Researcher: The target is the putative HTH-type transcriptional regulator YybR from Actinomycetes: MTRSRALDPNVCGVTAAIAVIDGKWKTALLWLLESGPRRPGELRRLLPGLTEKVLTQALREMETDGLVHREVHDVLPLKTEYSLTGFGRELSEALAPVSDWGHRRLERLTTAPEGRPAS

The starting nanobody, numbered sequentially along its chain, is: EVQLVESGGGVVQPGGSLRLSCAASGFTISTSLMYWYRQAAGIERELIATIYSFGITKYVDSVKGRFTISRDNSENTMYLQMNSLRAEDTGLYYCARREGSFTPPGYWGQGTLVTVSS

Modeller: All structures and binding effects here are computed predictions, with no experimental test behind them.

Researcher: The first trial is G106K in the binder's CDR3, where the glycine has no lasting contact with the target. What happens?

Modeller: Predicted binding is about the same. The lysine finds no steady partner either, which probably explains why. The starting design remains the running best.

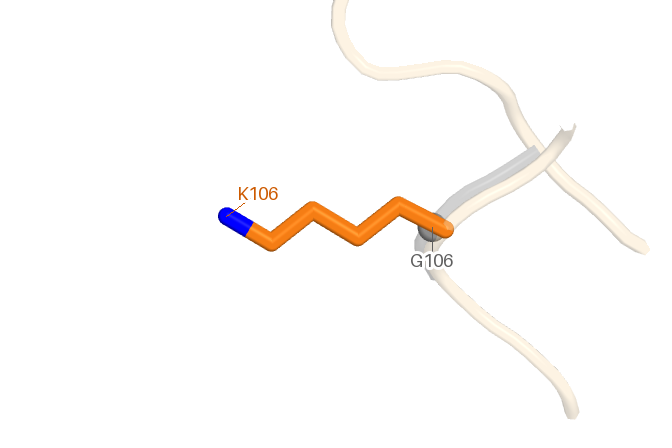
G106K has no target residue near enough to draw; in close-ups, the old side chain is gray, the new one orange and target residues blue. These views use one predicted model apiece and draw its polar contacts as dashes; the text counts only contacts that most of the models share.

Researcher: What about I56R in CDR2? That isoleucine also lacks a steady contact with the target.

Modeller: It is superior by the score, so I56R enters the running best. The arginine makes no persistent target contact, so the contacts don't explain the gain.

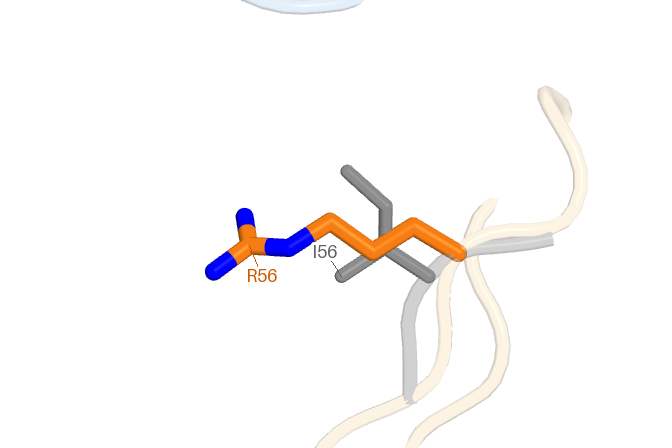
I56R is shown with no target residue close enough to include.

Researcher: Binder L33 in CDR1 and Y52 in CDR2 both rest against target E93. What do L33R and Y52R do together?

Modeller: The pair is predicted to bind far worse, and the binder can no longer be placed reliably. Arginine might seem a natural partner for glutamate, but two long, positive side chains so close together may crowd and repel each other. This trial cannot separate their effects.

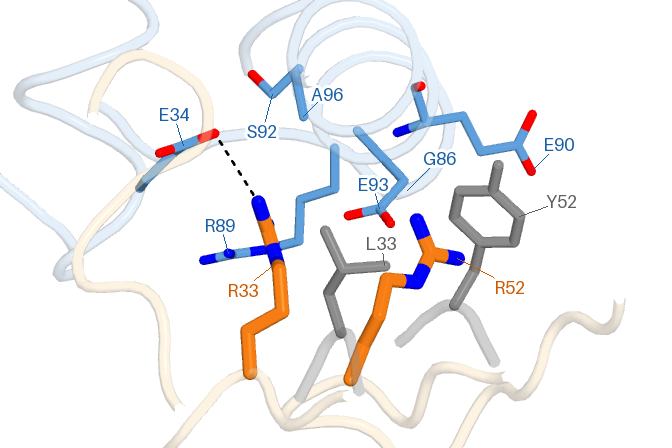
L33R and Y52R appear with target residues including R89, E90, E93 and A96.

Researcher: In CDR3, R98 touches target A96 and forms a salt bridge with target D100, while S101 hydrogen-bonds to target E34. How does R98N with S101R fare?

Modeller: It is predicted to destabilize the complex greatly, leaving no trustworthy pose. Asparagine cannot keep the salt bridge, and arginine may be too large for the serine's place. Either could contribute.

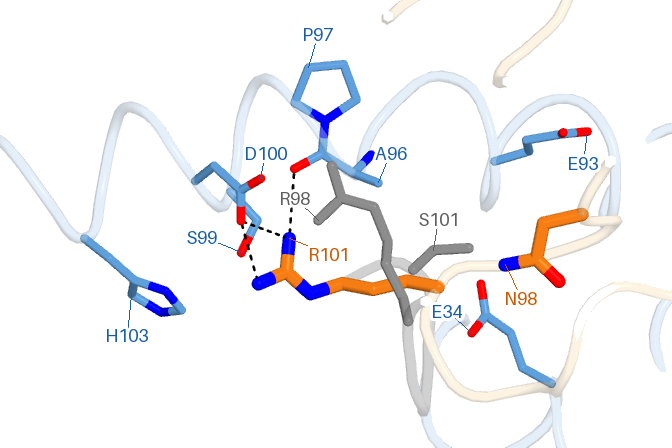
R98N and S101R are drawn with target residues including E34, A96 and D100.

Researcher: The next trial combines F54Y in CDR2 with P105I in CDR3. The phenylalanine lies against target E90, and the proline has no regular target partner.

Modeller: This design is predicted to bind better, and both edits join I56R in the running best. Binder Y54 touches target E93 as well as E90, while binder I105 has no steady contact. In CDR3, T103 picks up target W31 and S101 settles against target S92, though F102 loses its packing against target S99.

Tyrosine keeps the ring and adds a hydroxyl, which may suit this acidic patch, and replacing proline may let the loop shift. Neither edit can be credited alone.

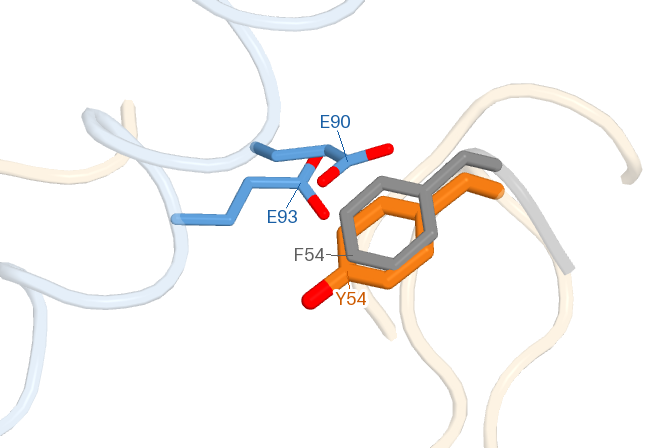
F54Y is shown beside target E90 and E93.

Researcher: What about Y35R with Y52A? Binder Y35, in CDR1, only grazes target A96, and binder Y52 leans on target E93.

Modeller: The combination is far inferior by the score, and its placement is too uncertain to read contacts from. Losing the ring at 52 may remove useful packing, or a charge at 35 may fit poorly near the target's alanine.

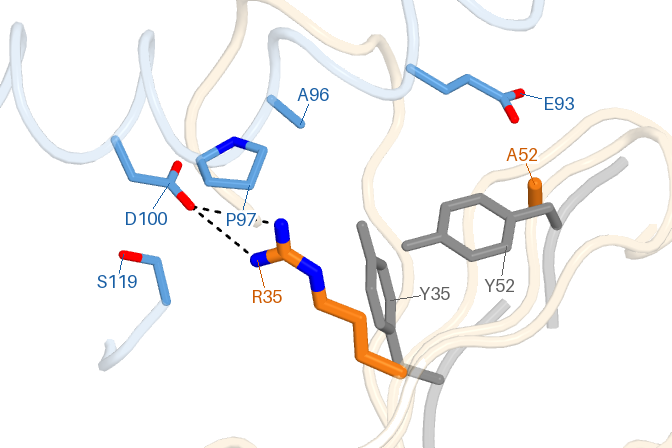
Y35R and Y52A appear with target residues including E93, A96 and D100.

Researcher: And R98N alone, at the binder arginine that meets target A96 and D100?

Modeller: It is predicted to bind much worse, again without a dependable pose. So this edit is damaging even without S101R, probably because a short, neutral amide supplies neither arginine's reach nor its charge.

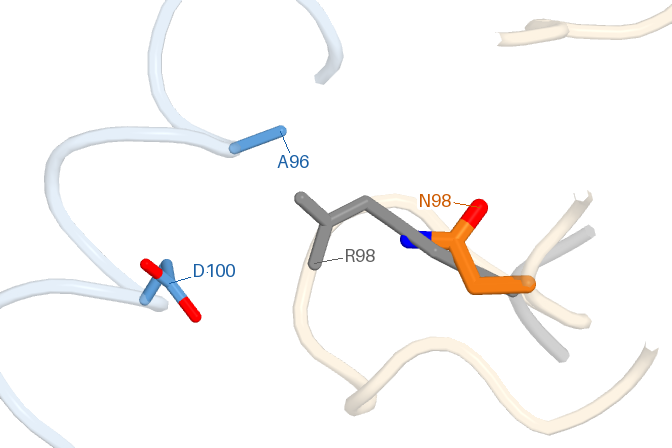
R98N is shown with target A96 and D100.

Researcher: P104 in CDR3 sits against target H103. What does P104Q do?

Modeller: It is predicted to destabilize the complex. Glutamine keeps the contact with target H103 and adds a hydrogen bond to target E107, but binder S101 stops packing against target S92. Proline restricts the backbone, and its hold on the loop's shape may be worth more than the new bond.

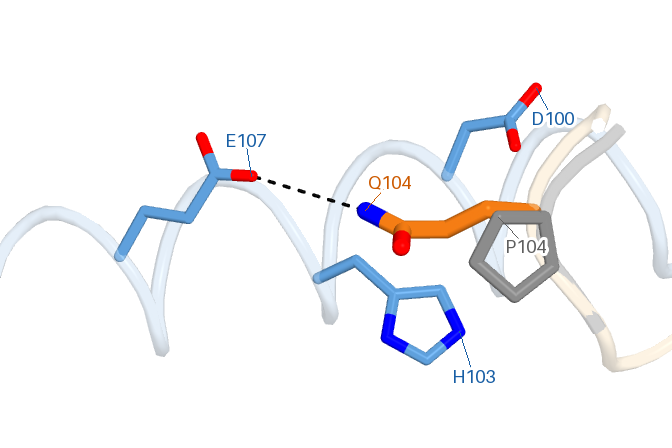
P104Q is drawn with target D100, H103 and E107.

Researcher: How about Y54H with P104E? The binder's tyrosine spans target E90 and E93, and its proline meets target H103.

Modeller: That pair is predicted to bind far worse. Binder H54 touches only target E90, and binder E104 lies close to target E107. Repulsion between those last two glutamates is a plausible cause, alongside lost packing and loop rigidity, but each edit's share is unknown.

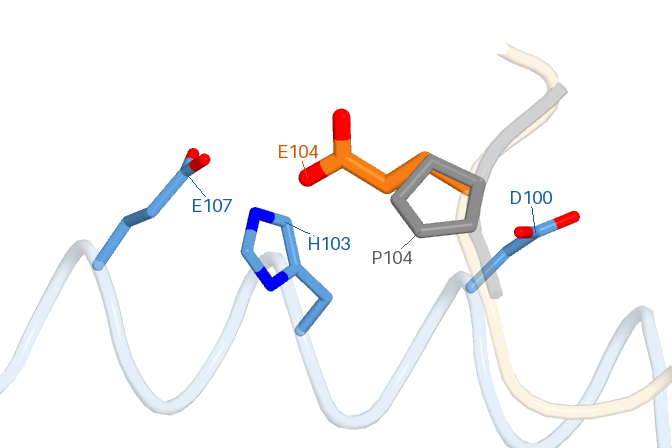
P104E appears with target D100, H103 and E107.

Researcher: F102 in CDR3 contacts target T27, L30, W31, S92 and L95, with a backbone hydrogen bond to target S99. What happens with F102S?

Modeller: The design is far inferior by the score. Serine packs against only target W31, though it has backbone hydrogen bonds to target S99 and H103. Binder S101 and T103 also lose their packing against target S92 and W31, respectively. The ring appears to fill a largely hydrophobic pocket between helices, which a small polar side chain leaves empty.

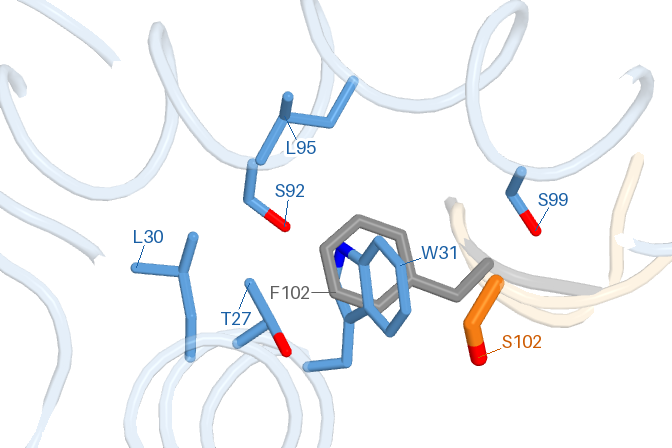
F102S is shown among target T27, L30, W31, S92, L95 and S99.

Researcher: What does R98A do at the binder arginine that touches target A96 and pairs with target D100?

Modeller: It is predicted to destabilize the complex severely, and no reliable binding arrangement emerges. Alanine and asparagine both remove the positive charge and shorten the side chain, so their shared outcome suggests that reaching target D100 with a salt bridge matters.

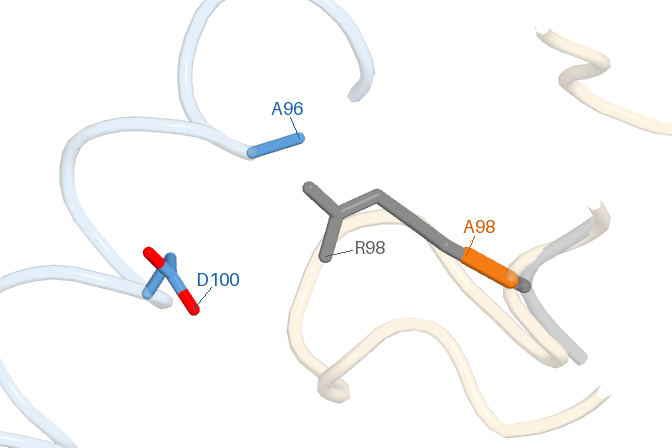
R98A is drawn beside target A96 and D100.

Researcher: Next is S101W with F102G. Binder S101 hydrogen-bonds to target E34 and touches target S92, while binder F102 occupies the pocket by target L30, W31 and L95.

Modeller: Predicted binding is much worse, and the binder's position becomes uncertain. Glycine presumably empties the pocket and loosens the loop, and a large ring next door does not appear to compensate. The tryptophan's own effect is not isolated.

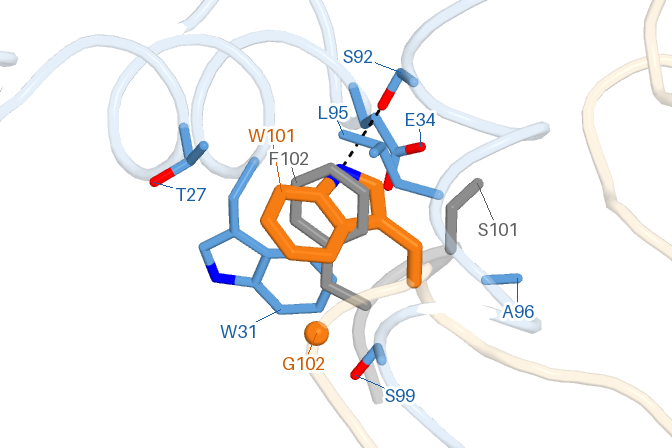
S101W and F102G appear with target residues including W31, E34, S92 and L95.

Researcher: What about L33G, at the CDR1 leucine resting against target E93?

Modeller: It is far inferior by the score. Glycine has no steady target contact, although binder S101 gains a hydrogen bond to the backbone of target S92. Glutamate has a nonpolar stretch below its charged tip, and leucine may provide useful packing there while also supporting the binder's own structure.

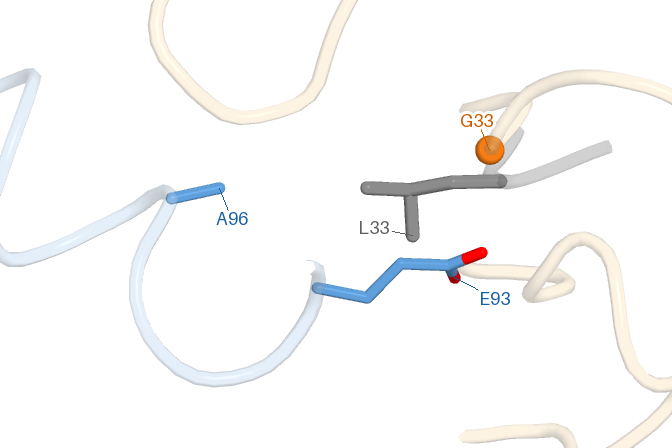
L33G is shown with target E93 and A96.

Researcher: Binder Y52 also lies against target E93. How does Y52R fare by itself?

Modeller: It is predicted to bind far worse. Arginine still touches target E93 but forms no salt bridge, and binder Y54 gains a contact with target R89. These contacts don't explain so large a loss. Perhaps a rigid ring offers a better packing surface than a flexible, charged chain.

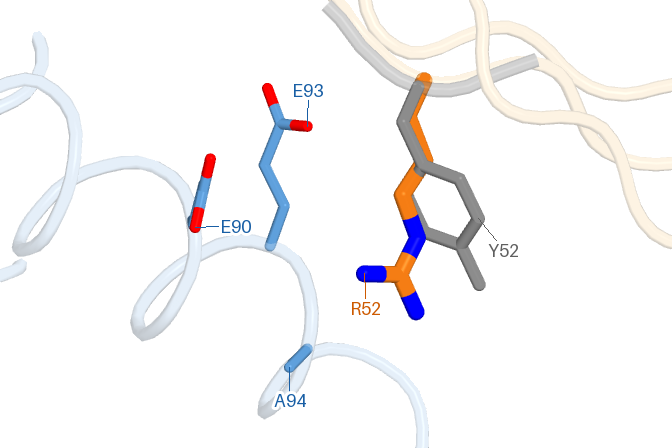
Y52R is drawn with target E90, E93 and A94.

Researcher: G100 in CDR3 just brushes target E34. What does G100N do?

Modeller: It is predicted to stabilize the complex, and joins I56R, F54Y and P105I in the running best. Asparagine lies against target W31 and hydrogen-bonds to both that residue's backbone and target E34. Binder S101 gives up its packing against target S92. The amide probably helps by reaching polar partners that glycine, with no side chain, cannot.

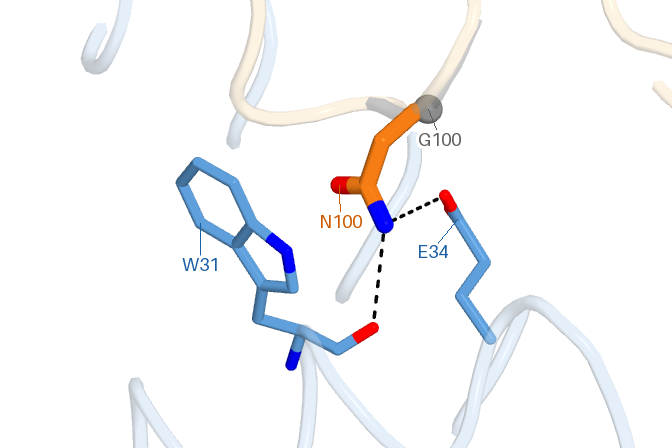
G100N appears beside target W31 and E34.

Researcher: On that background, what about P104H, at the binder proline touching target H103?

Modeller: It is inferior by the score. Histidine still meets target H103, but other contacts shift. Binder Y54 picks up target E93, and binder S101 gains packing against target A96 and a hydrogen bond to the backbone of target S92. Meanwhile, binder N100 loses its bond to target E34, and binder F102 loses target T27 and S92. As with glutamine, replacing this proline may disturb how the loop sits.

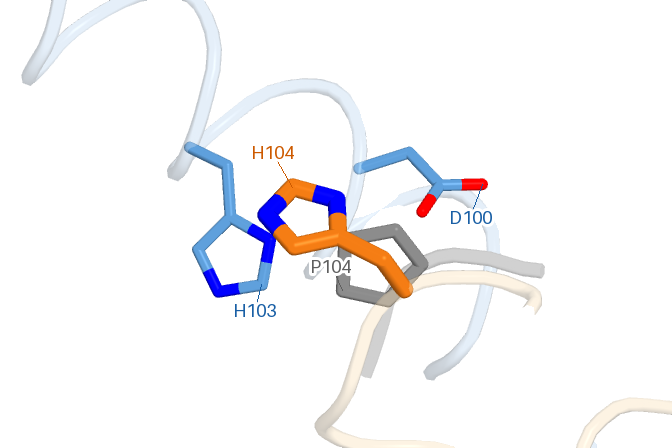
P104H is shown with target D100 and H103.

Researcher: And F102V, where the binder's ring sits among target T27, L30, W31, S92 and L95?

Modeller: It is predicted to bind much worse. Valine retains only the packing against target W31 and the backbone hydrogen bond to target S99. Binder N100 loses its hydrogen bonds to target W31 and E34, and binder T103 comes away from target W31. Being hydrophobic seems insufficient here, as valine is probably too short to fill the pocket and hold its neighbors in place.

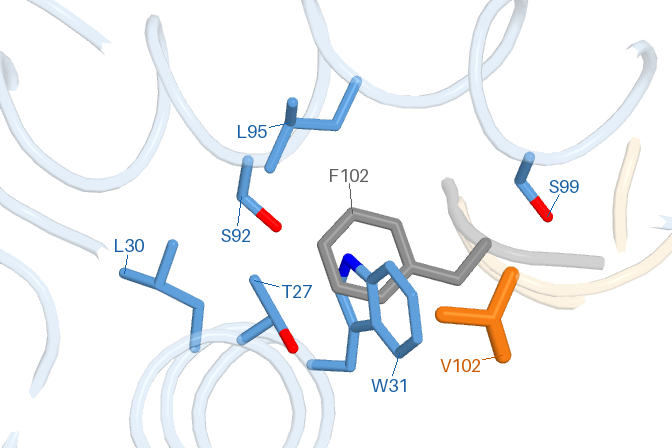
F102V is drawn among target T27, L30, W31, S92, L95 and S99.

Researcher: Which design is best overall?

Modeller: The one carrying F54Y, I56R, G100N and P105I. It is predicted to bind far better than the start, with a confidently modeled interface. Its sequence is: EVQLVESGGGVVQPGGSLRLSCAASGFTISTSLMYWYRQAAGIERELIATIYSYGRTKYVDSVKGRFTISRDNSENTMYLQMNSLRAEDTGLYYCARRENSFTPIGYWGQGTLVTVSS

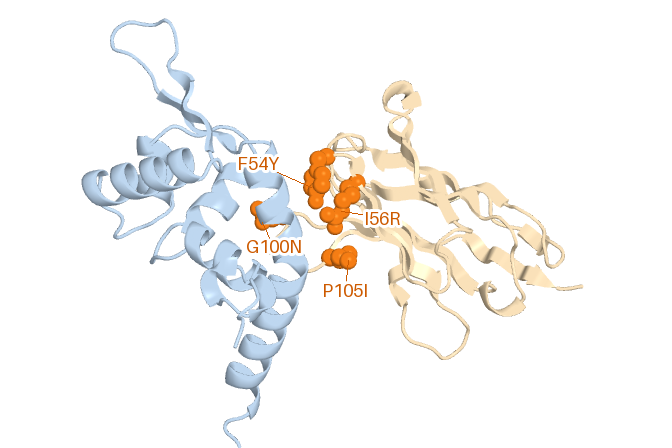
The final complex has the target in pale blue, the binder in pale orange and the side chains that differ from the start as orange spheres.

Researcher: What does this target want from a binder?

Modeller: The predictions favor a CDR3 with a large hydrophobic ring at 102, filling the pocket by target L30, W31 and L95, and a long, positive side chain at 98, pairing with target D100. Between them, the small polar binder residues N100 and S101 hydrogen-bond to target E34. Binder N100 and T103 lie against target W31, and proline is preferred at binder position 104, against target H103.

Along the target's acidic E90 and E93, they favor packing from binder L33, Y52 and an aromatic residue at 54, with binder S53 hydrogen-bonding to target E93. I56R is favored for no evident contact reason, and F54Y and P105I are supported only as a pair.

On the binder, the predictions argue against shrinking L33, R98 or F102, or trading Y52 for arginine merely because the target is acidic. They also disfavor giving up P104 for a polar side chain, even one that adds a hydrogen bond, and suggest keeping negative charge away from target E107.